# Antibody Fv variants against a KH-domain protein

Target, a putative KH-domain RNA-binding protein from Pseudomonadota (possibly one domain of it): MDTSLKQSLKAKAHHLKPVVLMGAKGLTLPVIEETNVALLAHELIKVKINGIEKSERQIIAIELCKQLHAELIQLIGNTAIIYRENVTD

Starting Fv: VH: QVQLVQSGAEVKKPGSSVKVSCKASGYRLNLYGLSWVRQAPGQGLEYLGYIFLLLGWINYNDKFKGRVTITADKSTSTAYMELSSLRSEDTAVYYCARLGVVNTRLDKAVWGQGTMVTVSS VL: DVVMTQSPLSLPVTLGQPASISCRSSQSLVDSNGDSLLYWFQQRPGQSPRRLIYKASNRDSGVPDRFSGSGSGTDFTLKISRVEAEDVGVYYCMQLVEDFRTFGQGTKLEIK

Modelled complex:
């Protein structure tokens, strides 16, 4: 991802509220499906990762993005900012 | 309008196979999970399996594992369910459905009209 | 496997009276957010099912407010406060905790 695009997305994300909440069970099919729908609606979203140890949050955020073909823009505390551009056909 | 339109009714002999199609319109098939569910006459709903092309996931109900094959063709926006080694107890209406997780404009639950498959000698 | 058990299986009701349908799961349907991943569907005669309730208690758009869902964990209820003629059909609960979904047996609601 281009560095200037990434910085722009960080700035936009500052005003967002989390739209997906992930708890101690981590990456479950319902969480992945709900995150996908949020990305389709908004492209740039916040995912709150609760009940997961600090050392594991980045691993889980990266895996979520890998599954959904999304970019991890930033992980701040327990909040992952992720982006997936909707391709128009 | 989000729609799922299925192929027509079929009459099959025991031991043969059936392939039911499900054409999606109003949304991009590969971006959502699609489930297959059947309903024998006078009976309840029974889950067969699930395909989600974006994730590369295909899952089957263990009861039907080995007999059910679920595929999808992104270019024609059509999913398929094939059931092999048909038995009389496979007589049912077969549905494709996007079941949804939440209620948003993009995650509405949608069902096909159903395909009656009759297995008789 | 998560087994879903509905009761009653047959529910004759007088028009305008309340109806109550129970659904029990063999294991907890609570996700990590505290949401119960339990869904209610209605199938009118001769029609495909439609979703009424998502995540145990939330009505889908266009579903009348006489329908309500309640419960959490393993025990759930769908209520119709005042049954109308159009409510005739079969009602199913479904779980979404696992990779695959399972349905309850269905409850046939009829006007007596």
């Amino acid at each position: 991802m281009d560095t200037s695009l990434k910085q722009s997305l960080k700035a936009k994300a500052h005003h967002l509220k989390p739209v997906v909440l992930m708890g101690a069970k981590g990456l479950t099919l319902p969480v992945i499906e709900e995150t996908n729908v949020a990305l389709l609606a908004h492209e740039l979203i916040k995912v709150k990762i609760n009940g997961i140890e600090k050392s594991e949050r980045q691993i889980i955020a990266i895996e979520l993005c890998k599954q959904l073909h999304a970019e991890l823009i930033q992980l701040i505390g327990n909040t992952a900012i992720i982006y997936r551009e909707n391709v128009t056909d | 309008q989000v729609q799922l339109v299925q192929s027509g009714a079929e009459v099959k002999k025991p031991g043969s196979s059936v392939k039911v199609s499900c054409k999606a319109s109003g949304y991009r098939l590969n971006l959502y999970g699609l489930s297959w569910v059947r309903q024998a006459p006078g009976q309840g709903l029974e889950y067969l399996g699930y395909i989600f092309l974006l994730l590369g996931w295909i899952n089957y109900n263990d009861k039907f594992k080995g007999r059910v094959t679920i595929t999808a063709d992104k270019s024609t926006s059509t999913a398929y369910m094939e059931l092999s080694s048909l038995r009389s107890e496979d007589t049912a209406v077969y549905y494709c459905a996007r079941l949804g997780v939440v209620n948003t404009r993009l995650d509405k639950a949608v069902w096909g009209q159903g395909t009656m498959v009759t297995v008789s000698s | 496997d998560v087994v879903m058990t509905q009761s009653p299986l047959s529910l004759p009701v007088t028009l305008g009276q309340p109806a109550s349908i129970s659904c029990r799961s063999s294991q907890s349907l609570v996700d990590s957010n505290g949401d119960s991943l339990l869904y209610w569907f209605q199938q009118r005669p001769g029609q495909s099912p439609r979703r009424l309730i998502y995540k145990a208690s939330n009505r889908d758009s266009g579903v009348p407010d006489r329908f309500s869902g309640s419960g959490s964990g393993t025990d759930f209820t769908l209520k119709i406060s005042r049954v109308e003629a159009e409510d005739v059909g079969v009602y199913y609960c479904m779980q979404l905790v696992e990779d695959f979904r399972t349905f309850g047996q269905g409850t046939k609601l009829e006007i007596k």

The site centers on a target helix carrying L29, P30, I32, E33, E34, N36, V37, L40 and A41. In the starting complex, the VH loops cover its hydrophobic residues and extend to target Q67, H69 and V87. VL supplies positive charges opposite target E33 and E34, and hydrogen bonds to the backbone of target L21 and G23.

Binder residues are marked VH or VL, and all others belong to the target. Numbering is sequential along each chain. Every structure and binding outcome here is predicted rather than measured. Each round is compared with the reference, the best design up to that point.

## Round 1: VL K55V

VL K55V makes the Fv less likely to bind, by the model, so the starting design remains the reference. This CDR-L2 lysine forms a salt bridge with target E34, which a short, uncharged valine cannot replace. The variant has no reliable placement on the target, so that explanation is an inference.

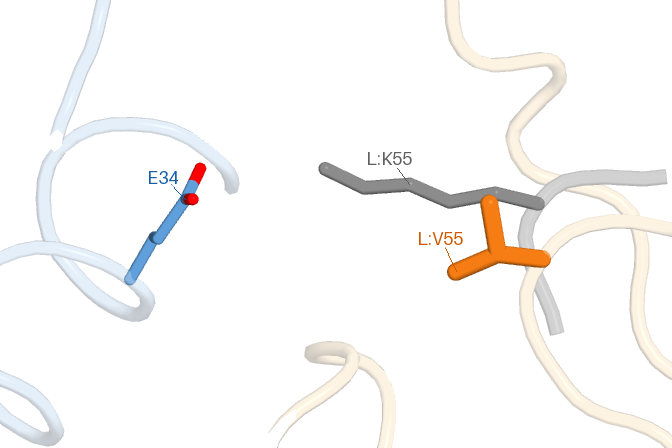
VL K55V beside target E34, with the old side chain gray, the new one orange and the target blue. These views use one predicted model apiece and draw its polar contacts as dashes; some don't hold up in repeat predictions, and the text doesn't count them.

## Round 2: VL L96K

VL L96K makes the Fv more likely to bind, by the model, and is carried forward. The CDR-L3 leucine only grazes target P30 and E33, whereas lysine forms a salt bridge with E33. The gain probably comes from placing extra positive charge by a glutamate that already pairs with VL R101.

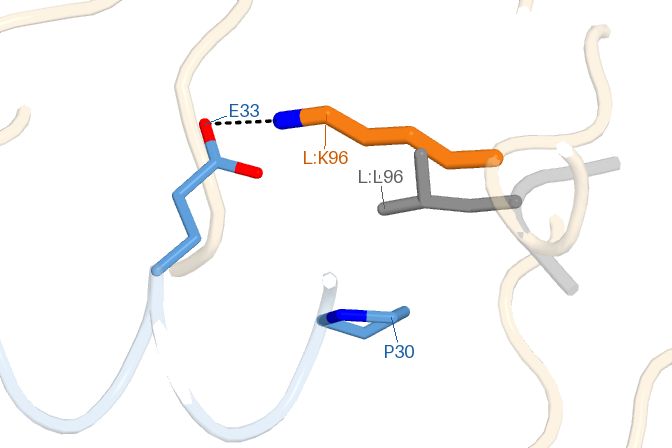
VL L96K with target P30 and E33.

## Round 3: VL V30D

With VL V30D, predicted binding becomes less likely, and valine stays. In the reference, this CDR-L1 residue hydrogen-bonds through its backbone to target K25. Aspartate makes only faint contact with that lysine despite their opposite charges, suggesting that valine helps position the loop's backbone.

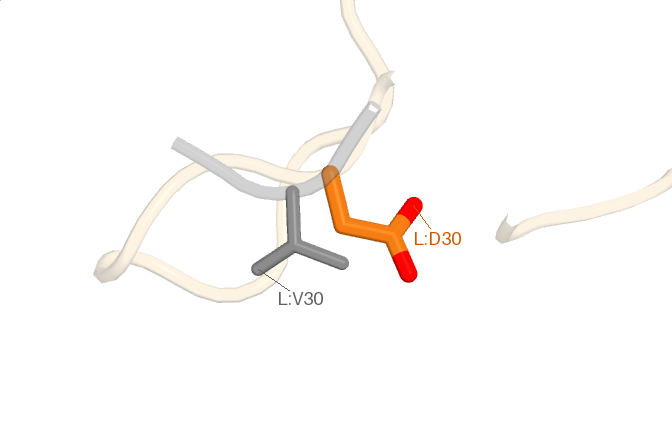
VL V30D, with no target residue near enough to be drawn.

## Round 4: VH F52N and VH V101N

Together, VH F52N and VH V101N leave the Fv far less likely to bind, by the model, and neither is kept. VH F52 in CDR-H2 rests against target E33, and VH V101 in CDR-H3 against E33 and E34. Polar asparagines may be poor substitutes for this hydrophobic cover, but the variant's position is uncertain and the two effects cannot be separated.

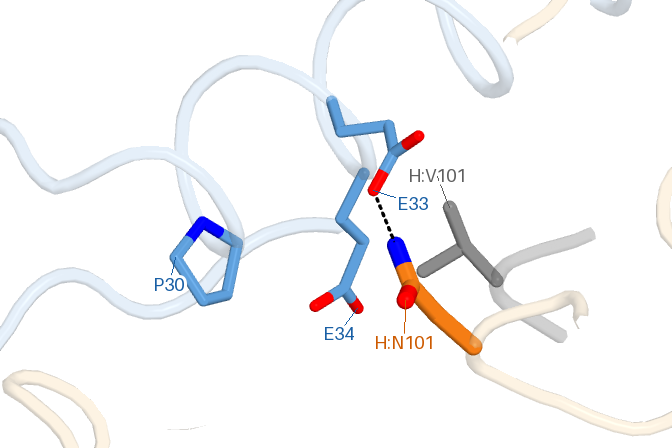
VH V101N with target P30, E33 and E34.

## Round 5: VH Y32N

The model rates VH Y32N far less likely to bind, so the reference stands. The CDR-H1 tyrosine lies against target L40, while the smaller asparagine hardly reaches L40 or N36. A new contact between VH F52 and target N36 does not make up the difference. The ring appears valuable as a broad surface against the leucine.

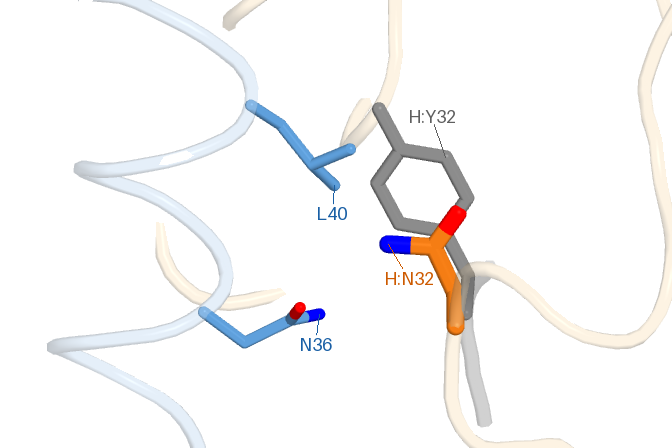
VH Y32N with target N36 and L40.

## Round 6: VL D31N and VL S32A

Combining VL D31N with VL S32A leaves the predicted chance of binding about the same, and the pair is not adopted. In CDR-L1, VL position 31 trades marginal contact with target K25 and P30 for marginal contact with E34. VL S32 hydrogen-bonds to the backbone of target G23 and G26, while alanine instead leans on L21 and M22.

Elsewhere, VL N33 and VL D99 gain hydrogen bonds to the backbone of target V19 and L29, respectively, and VL L37 loses contact with P30. These gains and losses may cancel.

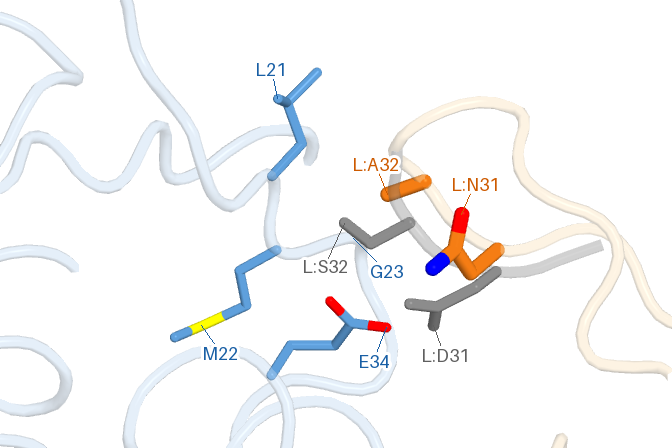
VL S32A and VL D31N with target L21, M22, G23 and E34, the old binder overlaid on the new pose.

## Round 7: VL R101K

Binding is less likely with VL R101K, by the model, and arginine is retained. The CDR-L3 arginine forms a salt bridge with target E33, but lysine holds no consistent contact, although VL S32 gains one with target G23. Since the charge is unchanged, arginine's reach and broad hydrogen-bonding tip probably matter here.

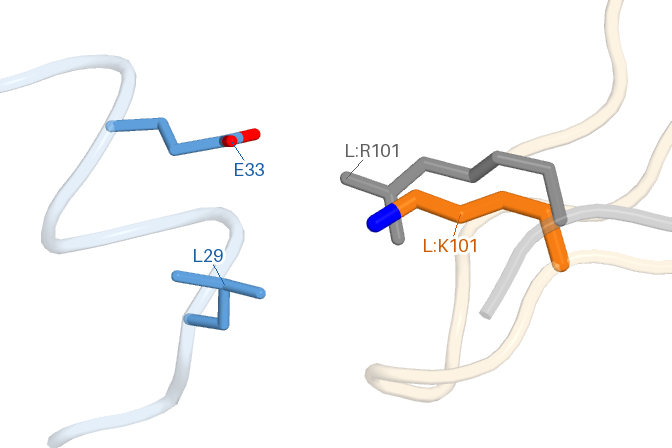
VL R101K with target L29 and E33.

## Round 8: VH F52N and VH L54N

An Fv carrying VH F52N and VH L54N is predicted to be far less likely to bind, and is set aside. At VH position 52, contact with target E33 gives way to a light touch on N36. VH position 54 keeps its backbone hydrogen bond to target H69 but no longer nestles against it. VH Y50 gains a hydrogen bond to target E33. Lost nonpolar surface in CDR-H2 is a plausible cause, though neither change is tested alone.

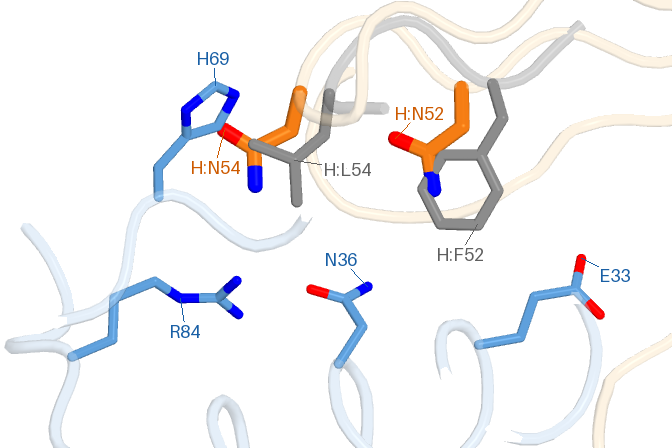
VH L54N and VH F52N with target E33, N36, H69 and R84.

## Round 9: VH V101R and VH D107Y

VH V101R with VH D107Y makes binding far less likely, by the model, and both are dropped. In the reference CDR-H3, VH V101 meets target E33 and E34, and VH D107 meets V37. Arginine might seem suited to the glutamates, but both replacements are bulkier and may crowd the helix. No dependable complex is predicted to confirm this.

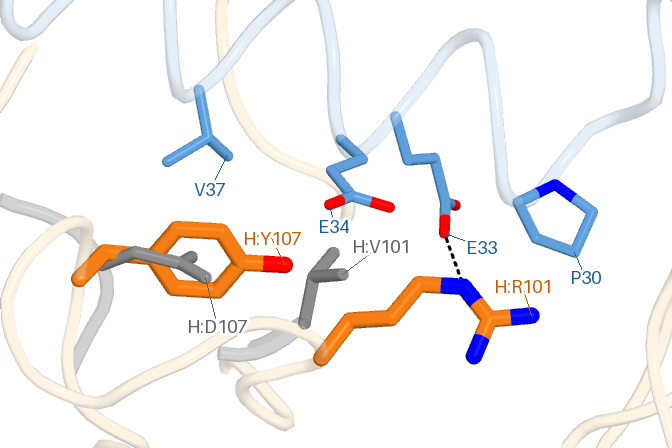
VH V101R and VH D107Y with target P30, E33, E34 and V37.

## Round 10: VH R28H

VH R28H lowers the modelled likelihood of binding, leaving the reference in place. This CDR-H1 arginine hydrogen-bonds to the backbone of target V87 and forms a salt bridge with D89. Histidine merely brushes D89, probably because it is shorter and mostly uncharged.

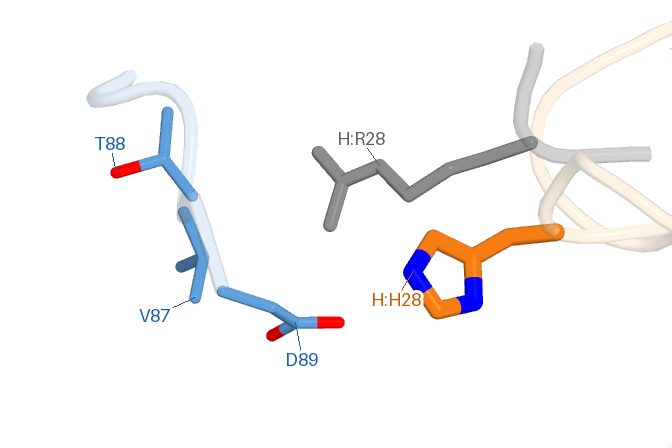
VH R28H with target V87, T88 and D89.

## Round 11: VH R28G and VL D35Q

The pairing of VH R28G and VL D35Q is far less likely to bind, by the model, and is not kept. Glycine removes the side chain that engages target V87 and D89. Glutamine removes a CDR-L1 negative charge close to target E34, which in principle could ease repulsion. Any such benefit is hidden in this pair, whose placement on the target is unresolved.

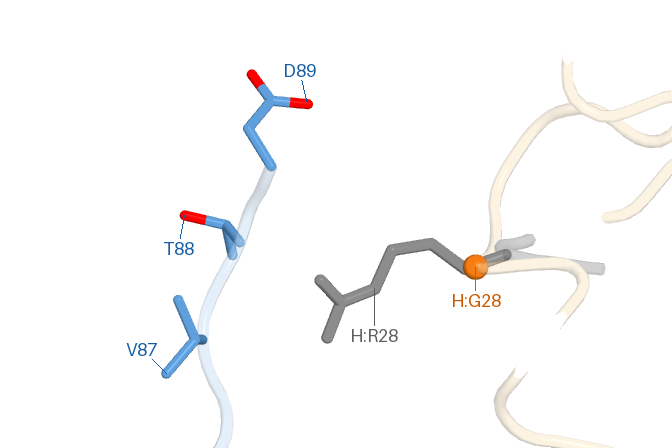
VH R28G with target V87, T88 and D89.

## Round 12: VH L55A

The model finds VH L55A more likely to bind, and this variant becomes the reference. The CDR-H2 leucine contacts target I32 and L68, while alanine sits against Q67. Nearby, VH F52 gains contact with target I32, and VH Y50 both presses against and hydrogen-bonds to E33. The smaller side chain may let its aromatic neighbors settle onto the helix.

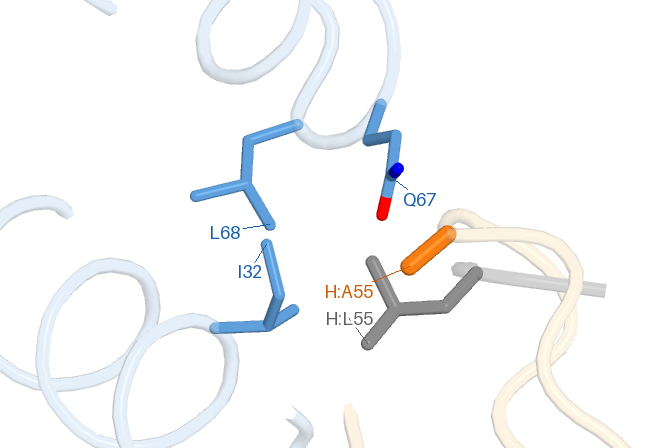
VH L55A with target I32, Q67 and L68.

## Round 13: VL N33L

With VL N33L the Fv is predicted to be less likely to bind, so asparagine stays. This CDR-L1 residue touches target L21 and hydrogen-bonds to its backbone. Leucine contacts both V20 and L21 but cannot make that bond, which seems worth more here than added hydrophobic contact.

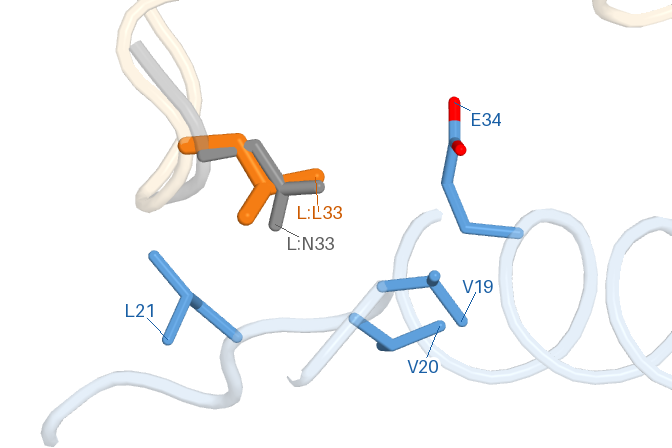
VL N33L with target V19, V20, L21 and E34.

## Round 14: VH L34H and VH L106H

Together, VH L34H and VH L106H make binding more likely, by the model, and both enter the reference. In CDR-H3, VH L106 contacts target L40, while histidine spans L40 and A41. VH position 34 in CDR-H1 has no persistent target contact before or after. The gain could reflect a better fit over the helix or an indirect effect within VH, and neither change can be credited alone.

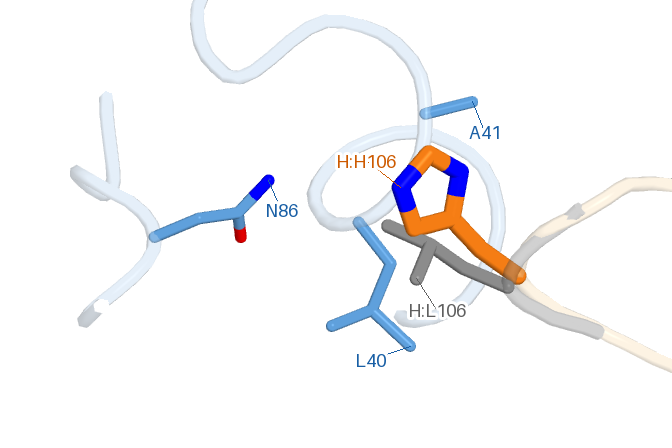
VH L106H with target L40, A41 and N86.

## Round 15: VH L54H and VH V101N

Predicted binding is far less likely with VH L54H and VH V101N, and the reference holds. VH L54 lies against target L68 and H69. Histidine keeps the H69 contact and adds hydrogen bonds with both residues. VH V101 fits against target E33 and V37, whereas asparagine only skims these and E34.

The drop comes despite the added bonds and the loss of a like-charge approach between VL D35 and target E34. Poorer packing at VH position 101 would fit rounds 4 and 9 as well, but no variant isolates it.

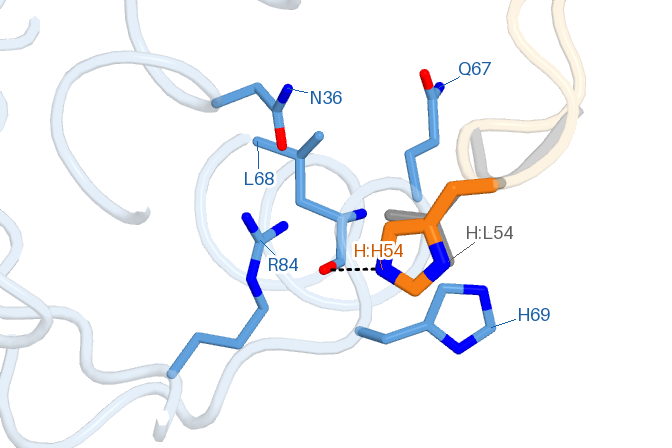
VH L54H with target N36, Q67, L68, H69 and R84.

## Round 16: VL E98D

VL E98D is about as likely to bind as the reference, by the model, and is not adopted. Either acidic residue at this CDR-L3 position has only glancing contact with target P30, so its length seems unimportant. VH L54 gains a backbone hydrogen bond to target H69 and VL S32 a contact with M22, without evident benefit.

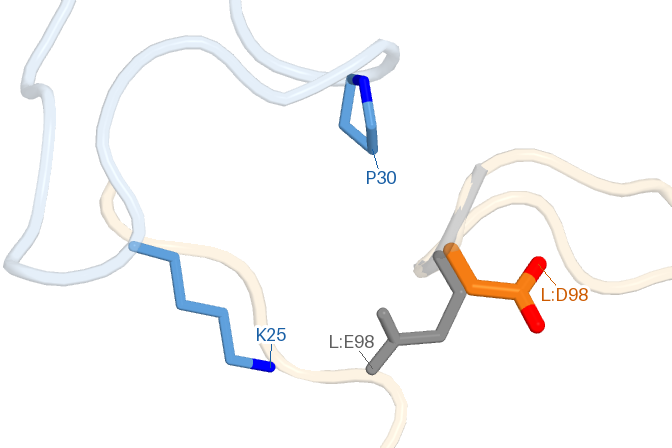
VL E98D with target K25 and P30.

## Round 17: VH Y50L

The modelled likelihood of binding hardly moves with VH Y50L, and tyrosine remains. Leucine preserves this CDR-H2 position's contact with target L29 but loses its contact and hydrogen bond with E33. VH F52 picks up contact with E33, perhaps compensating. VL S32 also exchanges its hydrogen bond to the target L21 backbone for contact with L21 and M22.

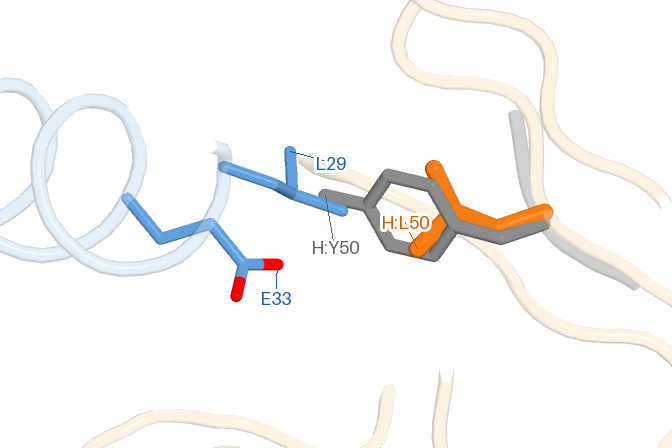
VH Y50L with target L29 and E33.

## Round 18: VH L31I

VH L31I leaves the Fv about equally likely to bind, by the model, and the reference is unchanged. This CDR-H1 position hydrogen-bonds to target N36 through its backbone, which may explain why either side chain serves. Added contacts from VL S32 to target M22 and from VL L37 to P30 bring no clear advantage.

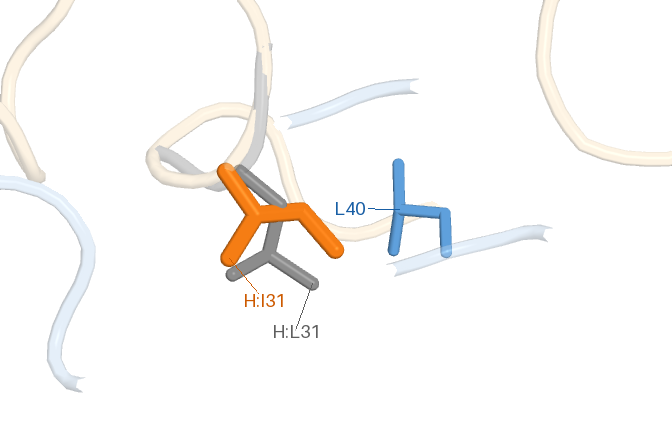
VH L31I with target L40.

## The final design

The best design is the reference from round 14, carrying VL L96K, VH L55A, VH L34H and VH L106H. By the model, it is far more likely to bind than the starting Fv, and its interface is predicted with confidence.

Final Fv: VH: QVQLVQSGAEVKKPGSSVKVSCKASGYRLNLYGHSWVRQAPGQGLEYLGYIFLLAGWINYNDKFKGRVTITADKSTSTAYMELSSLRSEDTAVYYCARLGVVNTRHDKAVWGQGTMVTVSS VL: DVVMTQSPLSLPVTLGQPASISCRSSQSLVDSNGDSLLYWFQQRPGQSPRRLIYKASNRDSGVPDRFSGSGSGTDFTLKISRVEAEDVGVYYCMQKVEDFRTFGQGTKLEIK

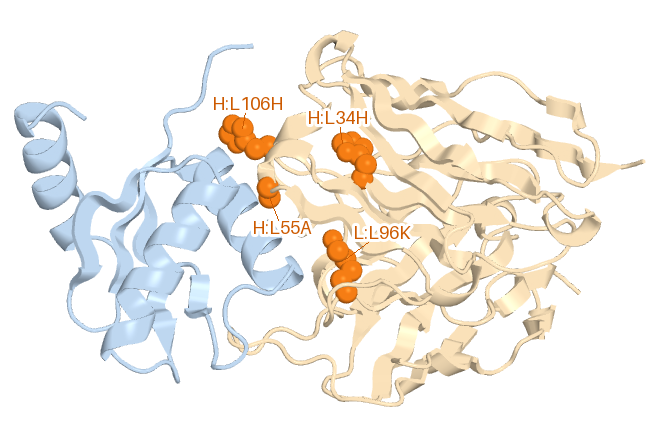
The final complex, with the target pale blue, the binder pale orange and side chains that differ from the start as orange spheres.

## What this target wants from a binder

The predictions favor positive charges that reach the target's acidic residues: VL K96 and VL R101 at E33, VL K55 at E34, and VH R28 near V87 and D89. Shape appears to count too, since lysine does not replace VL R101, nor histidine VH R28.

Around these charges, they favor close cover of the helix. VH Y32 puts a ring against target L40, and the final design adds VH H106 there, though its benefit is seen only alongside VH L34H. Hydrophobic VH F52, VH L54 and VH V101 look worth keeping, on the evidence of paired changes. VH W57 covers target T28, L29 and I32 but is untested. At VH position 55, a small alanine is preferred to leucine. In CDR-L1, the predictions favor VL N33 as a hydrogen-bond partner for the target L21 backbone, and valine over aspartate at VL position 30.

VH Y50L, VH L31I, VL E98D and the pair VL D31N and VL S32A are tolerated. The changes to avoid, by the model, are those that remove the salt bridges, swap the VL N33 hydrogen bond for hydrophobic bulk, put asparagine in the VH hydrophobic patch, or enlarge VH positions 101 and 107 together.